A tyrosine on one helix of the target, a transcriptional repressor from Mesorhizobium sp., sits at the centre of this site, flanked by hydrophobic and charged side chains. The binder is a nanobody of 125 residues. Every structure and binding outcome here is a computed prediction, and nothing is measured.

Target: MPRRNQQLVLGALARSERPMGAYELLELLRQEGLRSPLQIYRALDRLIEEGLVHRIESLSAFALCVHSECTHGRAAFAICANCGRASEVHDPALERVLRRIARRQGFRTKSATVELSGLCEACAHA

Starting nanobody: DVQLVESGGGLVNPGGSLRLSCAASGRSVSDLSVGWFRQAPGKEREFVVAISRGGSTKDAVSLEGRFTISRDNAKNTVYLQINSLRPEDTAVYYCASNSLRTDPDLAEPEVYEYWGQGTLVTVSS

Predicted complex (target, then binder):
């Protein structure tokens, strides 16, 4: 059962163009038999542990994460303030800078999140 | 697998203060989000205050800041400090926890995995 719920949540996120909140996921998946927010949160918790999903802090929502940085607790996303689409940003230079900053501070990083807020190309030219 | 035991309830005079304890076992309180709820006779369970795994706190606005939560990792215990007690604070107080990394809304009882048995607070009228 928990493995089925993980697959349902992952599939819903994979089909979405934008991050989804836990209650949006619950509403979408209710007809699949998920009836409580705890079922959704547990599935998301396992998906985050596996590095497949990341929480978008500014939106309190969840997005698919396919790059290796998520498996190391690091994620970067560009979020459109107009349409809500989130694009995973992948740049090895960003990882190097964050690691260097932490080393200079003597800081042992457990996780790092970078969220860019602005307009996507479509919304910037509208 | 997590057990929560509340204690510290009792009879208090209006205007007084009381500290409730929620002793956890099975997991460190540093890995838990913990919330306090209360239920007066004949009423629905109501959110009081919570502390997240990261240490952020949230309290019910209607309670006017009279309820504060703290965590003692060495004793594996979470405390609820209740100040300026009123007769309407009479209720059974429950602590609840979850270990989720998803940062759910801690005011919602449905997001908690484990619940204590409750401790009765009675404020004389």
């Amino acid at each position: 059962m928990p493995r089925r719920n993980q697959q349902l949540v992952l599939g819903a996120l994979a089909r979405s163009e934008r991050p989804m909140g836990a209650y949006e996921l619950l509403e979408l998946l209710r007809q699949e038999g998920l009836r409580s927010p705890l079922q959704i949160y547990r599935a998301l918790d396992r998906l985050i542990e596996e590095g497949l999903v990341h929480r978008i802090e500014s939106l309190s929502a969840f997005a698919l994460c396919v790059h290796s940085e998520c498996t190391h607790g690091r994620a970067a996303f560009a979020i459109c303030a107009n349409c809500g689409r989130a694009s995973e940003v992948h740049d090895p230079a960003l990882e190097r800078v964050l690691r260097r900053i932490a080393r200079r501070q003597g800081f042992r990083t457990k996780s790092a999140t970078v969220e860019l807020s602005g307009l996507c190309e479509a919304c910037a030219h509208a | 697998d997590v057990q929560l035991v509340e204690s510290g309830g009792g009879l208090v005079n209006p205007g007084g203060s009381l500290r409730l304890s929620c002793a956890a076992s099975g997991r460190s309180v540093s890995d838990l989000s913990v919330g306090w709820f209360r239920q007066a006779p004949g009423k629905e369970r109501e959110f009081v205050v919570a502390i997240s795994r990261g240490g952020s706190t949230k309290d019910a606005v209607s309670l006017e800041g009279r309820f504060t939560i703290s965590r003692d990792n060495a004793k594996n215990t979470v405390y609820l400090q209740i100040n300026s007690l009123r007769p309407e604070d009479t209720a059974v107080y429950y602590c609840a926890s979850n270990s989720l990394r998803t940062d759910p809304d801690l005011a919602e009882p449905e997001v908690y995995e484990y619940w204590g048995q409750g401790t009765l607070v009675t404020v004389s009228s």

That tyrosine is Tyr41. The nanobody's CDR3 loop, numbered sequentially along the chain, surrounds it with Leu100, Thr102, Pro104 and Val111. Salt bridges join nanobody Arg101 to target Asp45 and Glu49, Asp103 to target Arg55, and Glu113 to target Arg42. Every change below lies in CDR3, and each round is compared with the template, the best design so far.

## Round 1: Two serines

What does Asp105Ser + Val111Ser do? The variant is predicted to bind more weakly and is set aside. Val111 rests against target Tyr41, whereas the smaller, polar Ser111 only grazes target Leu38, and Leu100 also leaves Tyr41. Position 105 skims that tyrosine either way. Less hydrophobic cover for the ring may explain the loss.

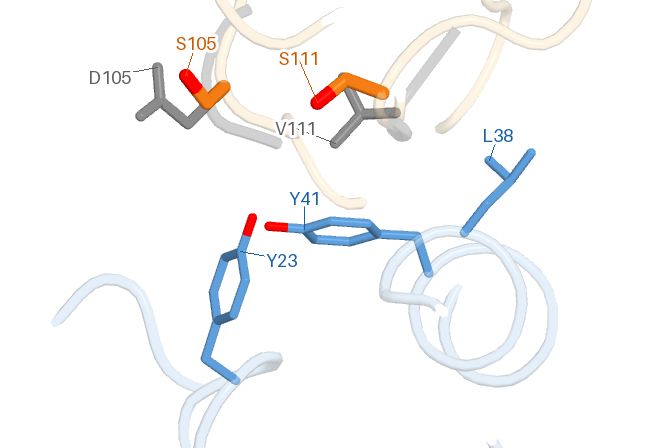
Val111Ser + Asp105Ser, with old side chains gray, new ones orange, and target Tyr23, Leu38 and Tyr41 blue. Throughout, dashed lines are the polar contacts of just the one model drawn; a bond that most other predictions lack is treated as absent in the text.

## Round 2: Tyrosine and isoleucine

How does Asp105Tyr + Val111Ile fare? Predicted binding is weaker, so the template stays. Both changes add bulk beside target Tyr41, which Val111 presses against and Asp105 brushes. The variant has no reliable bound arrangement, so crowding is only a guess.

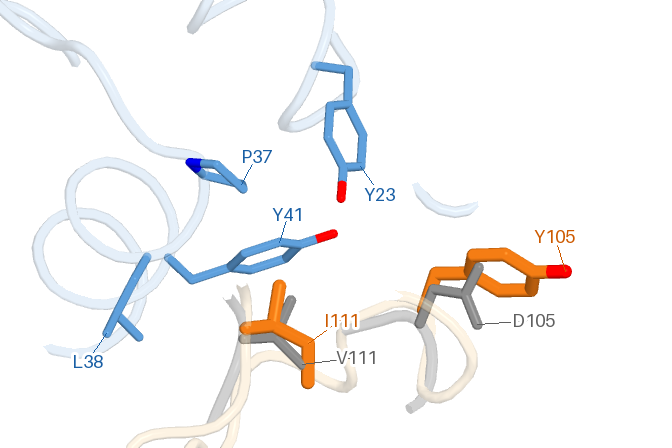
Val111Ile + Asp105Tyr with target Tyr23, Pro37, Leu38 and Tyr41.

## Round 3: Replacing two charges

What follows from Arg101Tyr + Asp105Leu? This design is predicted to bind much more weakly and is dropped. Arg101 pairs with target Asp45 and Glu49, while Asp105 lies at the edge of target Tyr41. Tyrosine cannot form salt bridges, but with the variant's placement uncertain, the cause remains open.

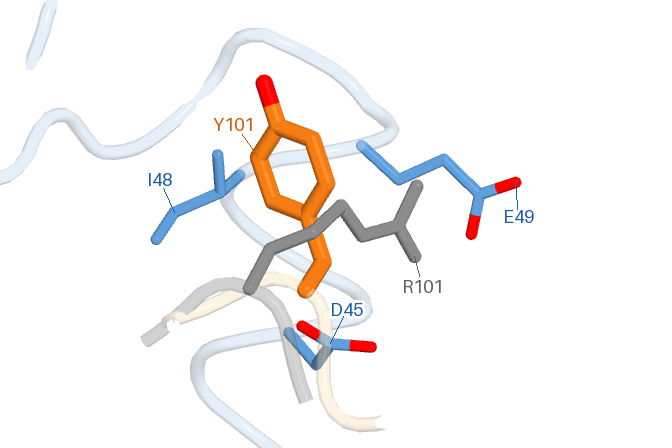
Arg101Tyr with target Asp45, Ile48 and Glu49.

## Round 4: Two isoleucines

What about Thr102Ile + Asp103Ile? The pair is predicted to bind more tightly and becomes the template. Ile102 keeps threonine's contacts with target Tyr41, Leu44, Asp45 and Phe62 and reaches Ile48, while its backbone hydrogen bond moves from target Arg55 to Asp45.

Ile103 gives up a salt bridge to target Arg55, now scarcely touching it, and removes a negative charge near target Glu57. Leu100 loses contact with target Asp45, and Arg101 loses its Asp45 salt bridge and its packing against Glu49. A better match between Ile102 and its largely hydrophobic surroundings could outweigh these losses, though neither change is tested alone.

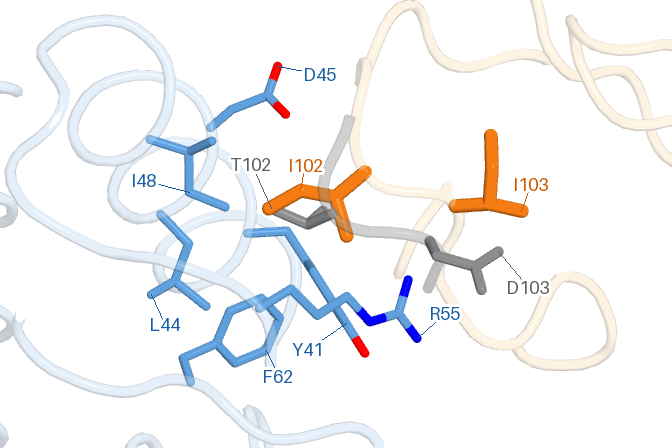
Thr102Ile + Asp103Ile with target Tyr41, Leu44, Asp45, Ile48, Arg55 and Phe62.

## Round 5: Valine and tyrosine

Where does Pro104Val + Val111Tyr lead? It gives much weaker predicted binding, and the template holds. Pro104 and Val111 both lie against target Tyr41, with Val111 also meeting target Pro37. Losing proline's rigidity or adding a large ring might disturb this fit, but the variant cannot be placed reliably enough to tell.

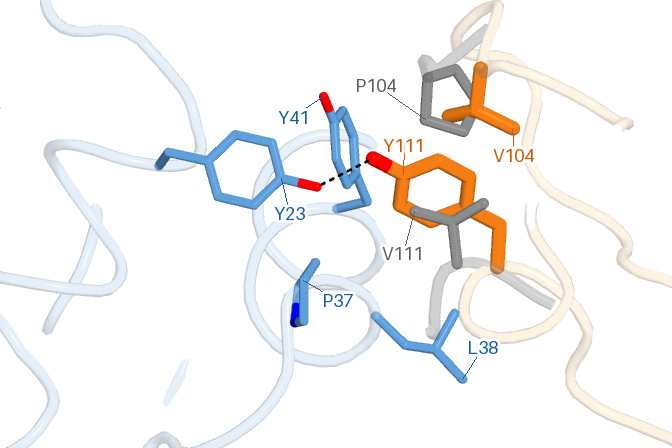
Val111Tyr + Pro104Val with target Tyr23, Pro37, Leu38 and Tyr41.

## Round 6: Threonine and leucine

How does Pro104Thr + Glu110Leu compare? It is predicted to bind far more weakly and is discarded. Thr104 still meets target Tyr41, and Leu110 still meets target Pro37. Elsewhere, Leu100 regains target Asp45 while Ile102 loses target Phe62, suggesting that the loop sits differently on the hydrophobic patch.

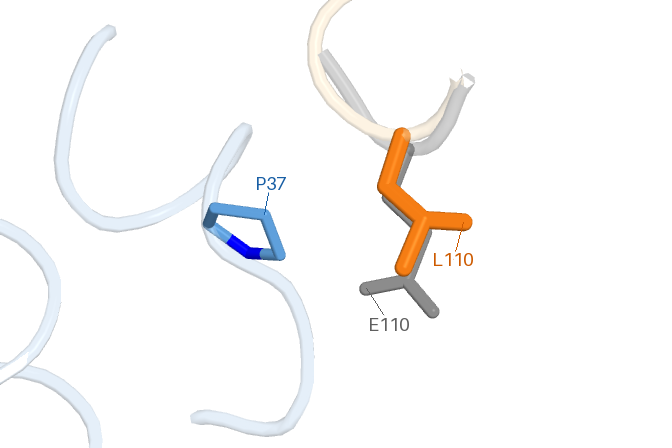
Glu110Leu with target Pro37.

## Round 7: Positions 103 and 112

What comes of Ile103Trp + Tyr112Ile? Computed binding weakens sharply, leaving the template in place. Trp103 turns a glancing contact with target Arg55 into a backbone hydrogen bond, and position 112 still just brushes target Leu38. Leu100 gains target Asp45, and Glu108 hydrogen-bonds to target Tyr23. These added contacts do not explain the result.

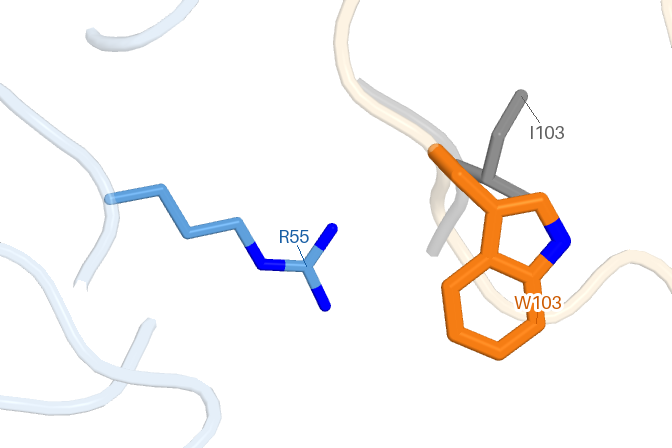
Ile103Trp with target Arg55.

## Round 8: Valine and a shorter acid

What does Asn98Val + Glu108Asp bring? The design is predicted to bind more tightly, and both changes enter the template. Asn98 has no steady partner, while Val98 lightly touches target Leu38. Asp108 hydrogen-bonds to target Tyr23, which Glu108 only grazes. Leu100 also regains target Asp45, and the Ile103 backbone bonds to target Arg55. The shorter acid may help seat the loop, but round 7 gains similar contacts with the opposite outcome, so they cannot be the whole explanation.

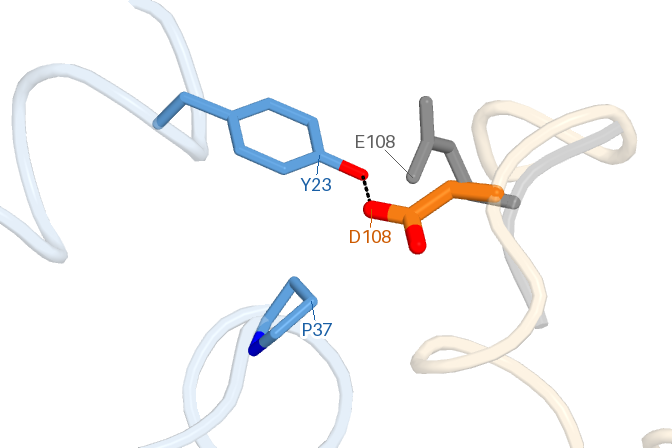
Glu108Asp with target Tyr23 and Pro37.

## Round 9: Phenylalanine and proline

What happens with Leu100Phe + Ile103Pro? Much weaker binding is predicted, and neither change is kept. Phe100 adds target Leu38 to leucine's partners, Tyr41, Arg42 and Asp45. Pro103 leans on target Arg55 without the former backbone hydrogen bond. Ile102 loses its hold on target Asp45, and Glu113 leaves target Leu38. Either the bulky ring or proline, which restricts the backbone and lacks an amide hydrogen, could displace the loop.

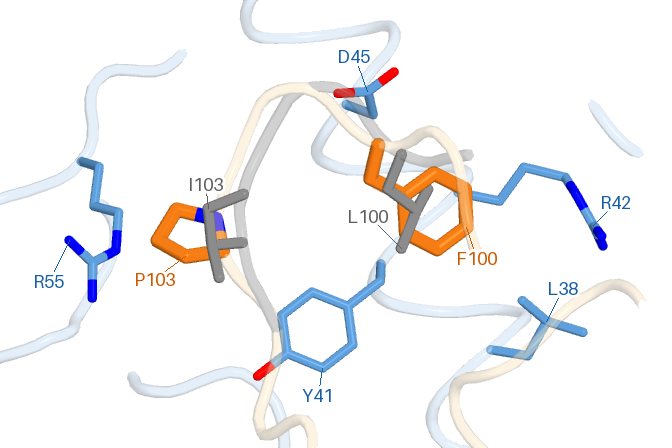
Leu100Phe + Ile103Pro with target Leu38, Tyr41, Arg42, Asp45 and Arg55.

## Round 10: Replacing two acids

How does Asp105Val + Glu110Trp turn out? The variant is predicted to bind much more weakly, so the template stands. Val105 loses aspartate's faint contacts with target Tyr23 and Tyr41, while Trp110 stays on target Pro37. Asp108 gains packing against target Tyr23, but Ile102 leaves target Leu44. As in round 6, poorer seating of Ile102 may contribute.

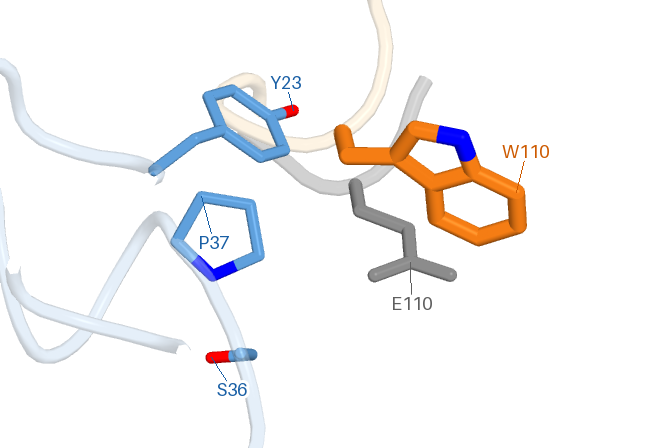
Glu110Trp with target Tyr23, Ser36 and Pro37.

## Round 11: Glycine and phenylalanine

What is the effect of Asp105Gly + Val111Phe? Predicted binding falls steeply, and the pair is dropped. In the template, Asp105 skims target Tyr23 and Tyr41, and Val111 fits against Pro37 and Tyr41. No dependable complex emerges for the variant. Every replacement of Val111 accompanies a loss, hinting that valine suits this spot, although a second change is always present.

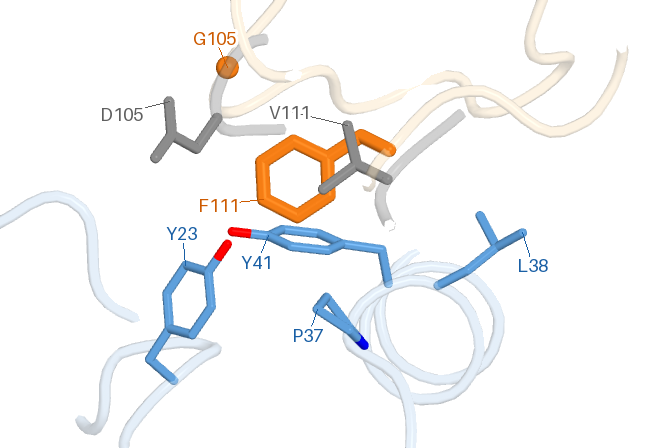
Val111Phe + Asp105Gly with target Tyr23, Pro37, Leu38 and Tyr41.

## Round 12: Lysine and leucine

Where does Arg101Lys + Ile103Leu land? Predicted binding is about the same, and the template is retained. In this template Arg101 forms salt bridges with both target Asp45 and Glu49. Lys101 keeps only the Glu49 bridge, but rests against Asp45 and preserves the backbone hydrogen bond to it. Leu103 likewise preserves the backbone bond to target Arg55. Similar chemistry appears to serve equally well.

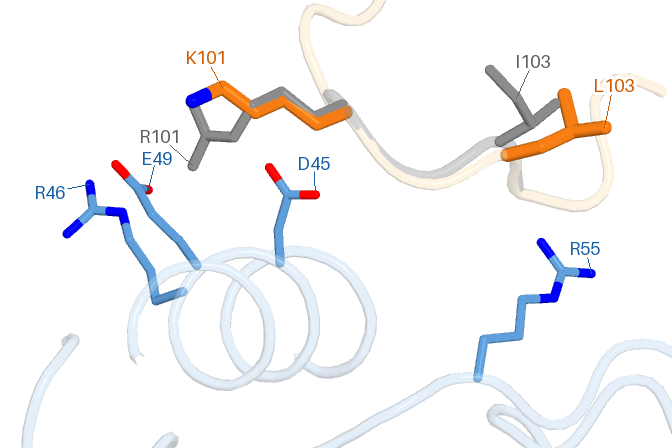
Arg101Lys + Ile103Leu with target Asp45, Arg46, Glu49 and Arg55.

## Round 13: Glutamate and tryptophan

What does Ile103Glu + Asp105Trp do? It leaves computed binding essentially level and is not adopted. Glu103 keeps the backbone bond to target Arg55. Where Asp105 merely brushes both tyrosines, Trp105 lies against target Tyr23 and makes a backbone hydrogen bond to target Tyr41. Extra contacts evidently need not improve a design.

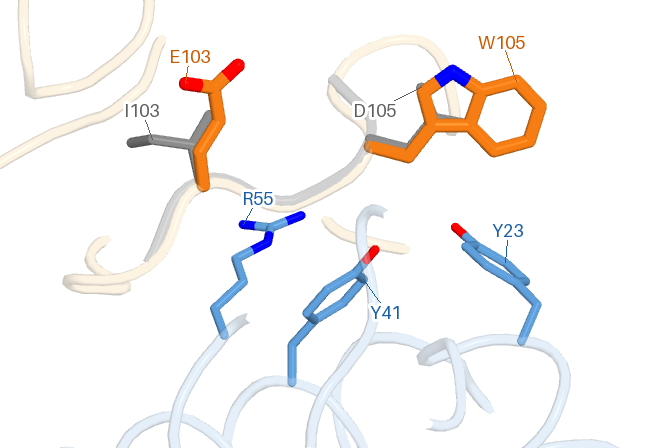
Asp105Trp + Ile103Glu with target Tyr23, Tyr41 and Arg55.

## Round 14: Two aromatic side chains

How does Leu100Phe + Asp105Trp fare? It is predicted to bind far more weakly and is set aside. Its placement is too uncertain to show what replaces Leu100's contacts with target Tyr41, Arg42 and Asp45. Since Trp105 is tolerated in round 13 and Phe100 also features in round 9, the ring at 100 is the likelier cause.

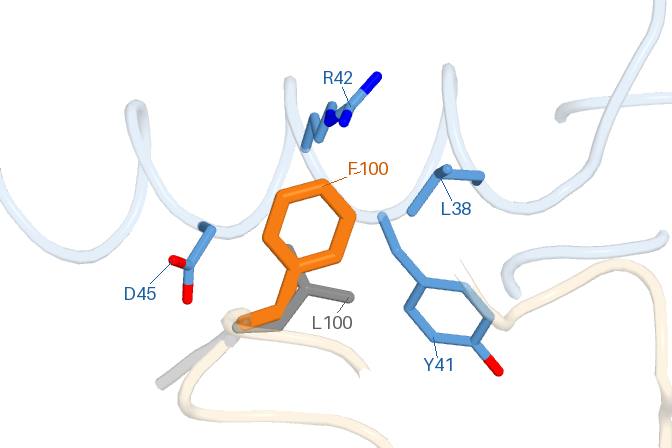
Leu100Phe, with the variant laid onto the template's pose, beside target Leu38, Tyr41, Arg42 and Asp45.

## Round 15: Asparagine and threonine

What follows from Arg101Asn + Ile103Thr? Modelled binding hardly moves, and the template stays. Asn101 loses the salt bridges to target Asp45 and Glu49, and Ile102 loses target Tyr41. Yet the backbone bonds from 101 to target Asp45 and from 103 to target Arg55 survive. This suggests that the charge at 101 is dispensable, and that its loss alone does not explain round 3.

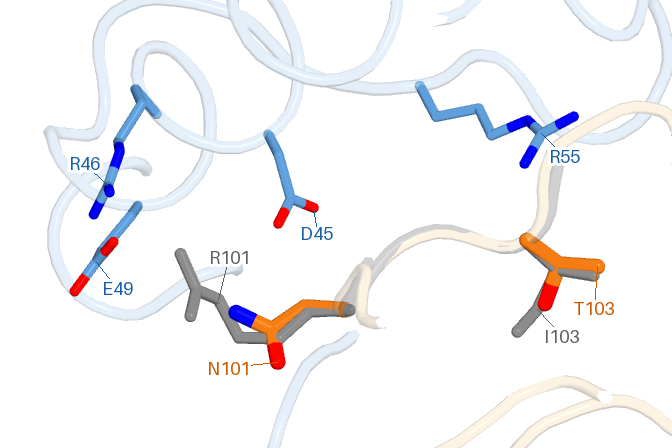
Arg101Asn + Ile103Thr with target Asp45, Arg46, Glu49 and Arg55.

## Round 16: Two smaller side chains

What about Ile103Ser + Glu110Asp? The design is predicted to bind about as tightly as the template, which remains. Ser103 retains the backbone bond to target Arg55, and Asp110 the contact with target Pro37. Neither interaction seems to need the larger side chain.

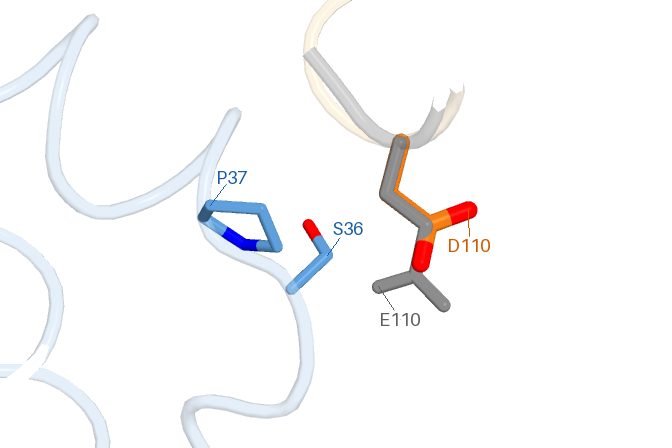
Glu110Asp with target Ser36 and Pro37.

## Round 17: Reversing a charge

How does Glu110Arg + Tyr112Asn compare? Predicted binding is little changed, and the pair is not carried forward. Arg110 meets target Pro37 as glutamate does, and Asn112, like tyrosine, only grazes target Leu38. Proline is uncharged, which may explain why either charge is tolerated beside it.

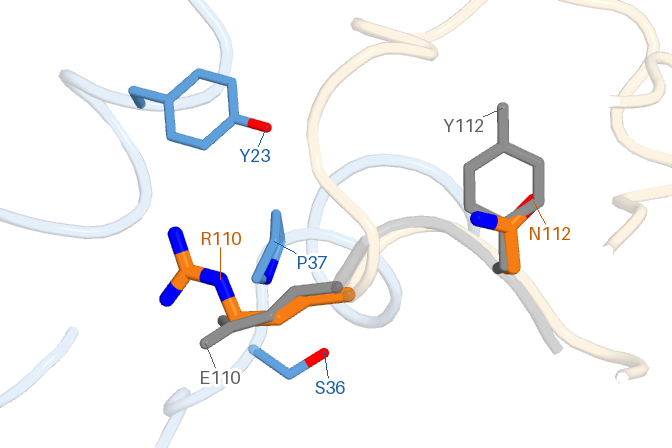
Glu110Arg + Tyr112Asn with target Tyr23, Ser36 and Pro37.

## Round 18: Valine and threonine

What comes of Leu100Val + Asp108Thr? The variant is predicted to bind much more weakly and is discarded. The shorter Val100 keeps target Tyr41 and Arg42 but no longer reaches Asp45. Thr108 brushes target Tyr23 without aspartate's hydrogen bond, and Ile103 loses its backbone bond to target Arg55. This undoes contacts gained in round 8, and either change could be responsible.

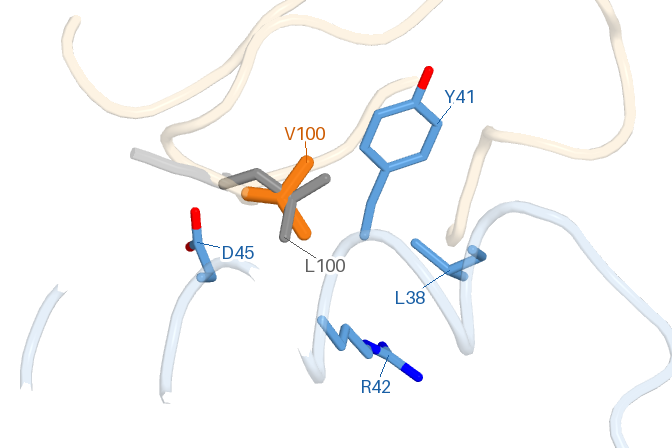
Leu100Val with target Leu38, Tyr41, Arg42 and Asp45.

## The resulting design

The best design carries Asn98Val + Thr102Ile + Asp103Ile + Glu108Asp, from rounds 4 and 8. It is predicted to bind much more tightly than the starting nanobody, with moderate confidence in the modelled interface.

Final nanobody: DVQLVESGGGLVNPGGSLRLSCAASGRSVSDLSVGWFRQAPGKEREFVVAISRGGSTKDAVSLEGRFTISRDNAKNTVYLQINSLRPEDTAVYYCASVSLRIIPDLADPEVYEYWGQGTLVTVSS

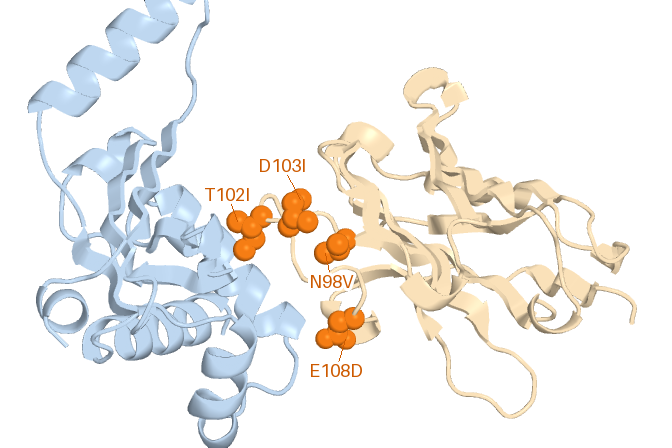
The whole final complex, with the target pale blue, the nanobody pale orange and the side chains that differ from the start as orange spheres.

## What this target wants

The predictions favor medium-sized hydrophobic side chains around target Tyr41. On the nanobody, that means Leu100 extending to target Arg42 and Asp45, Ile102 settling against target Leu44 and Phe62, Pro104 on the tyrosine ring, and Val111 spanning it and target Pro37. At the margins, Asp108 hydrogen-bonds to target Tyr23, and Glu113, which is never varied, pairs with target Arg42.

At nanobody positions 101 and 103, backbone hydrogen bonds to target Asp45 and Arg55 appear to matter more than a particular side chain. Lysine or asparagine is tolerated at 101, and leucine, glutamate, threonine or serine at 103. Position 110 accepts either charge.

The predictions disfavor designs with phenylalanine or valine at 100, tyrosine at 101, proline or tryptophan at 103, threonine at 108, leucine or tryptophan at 110, or any tested replacement of Pro104 or Val111. Because all changes come in pairs, each of these preferences remains an inference.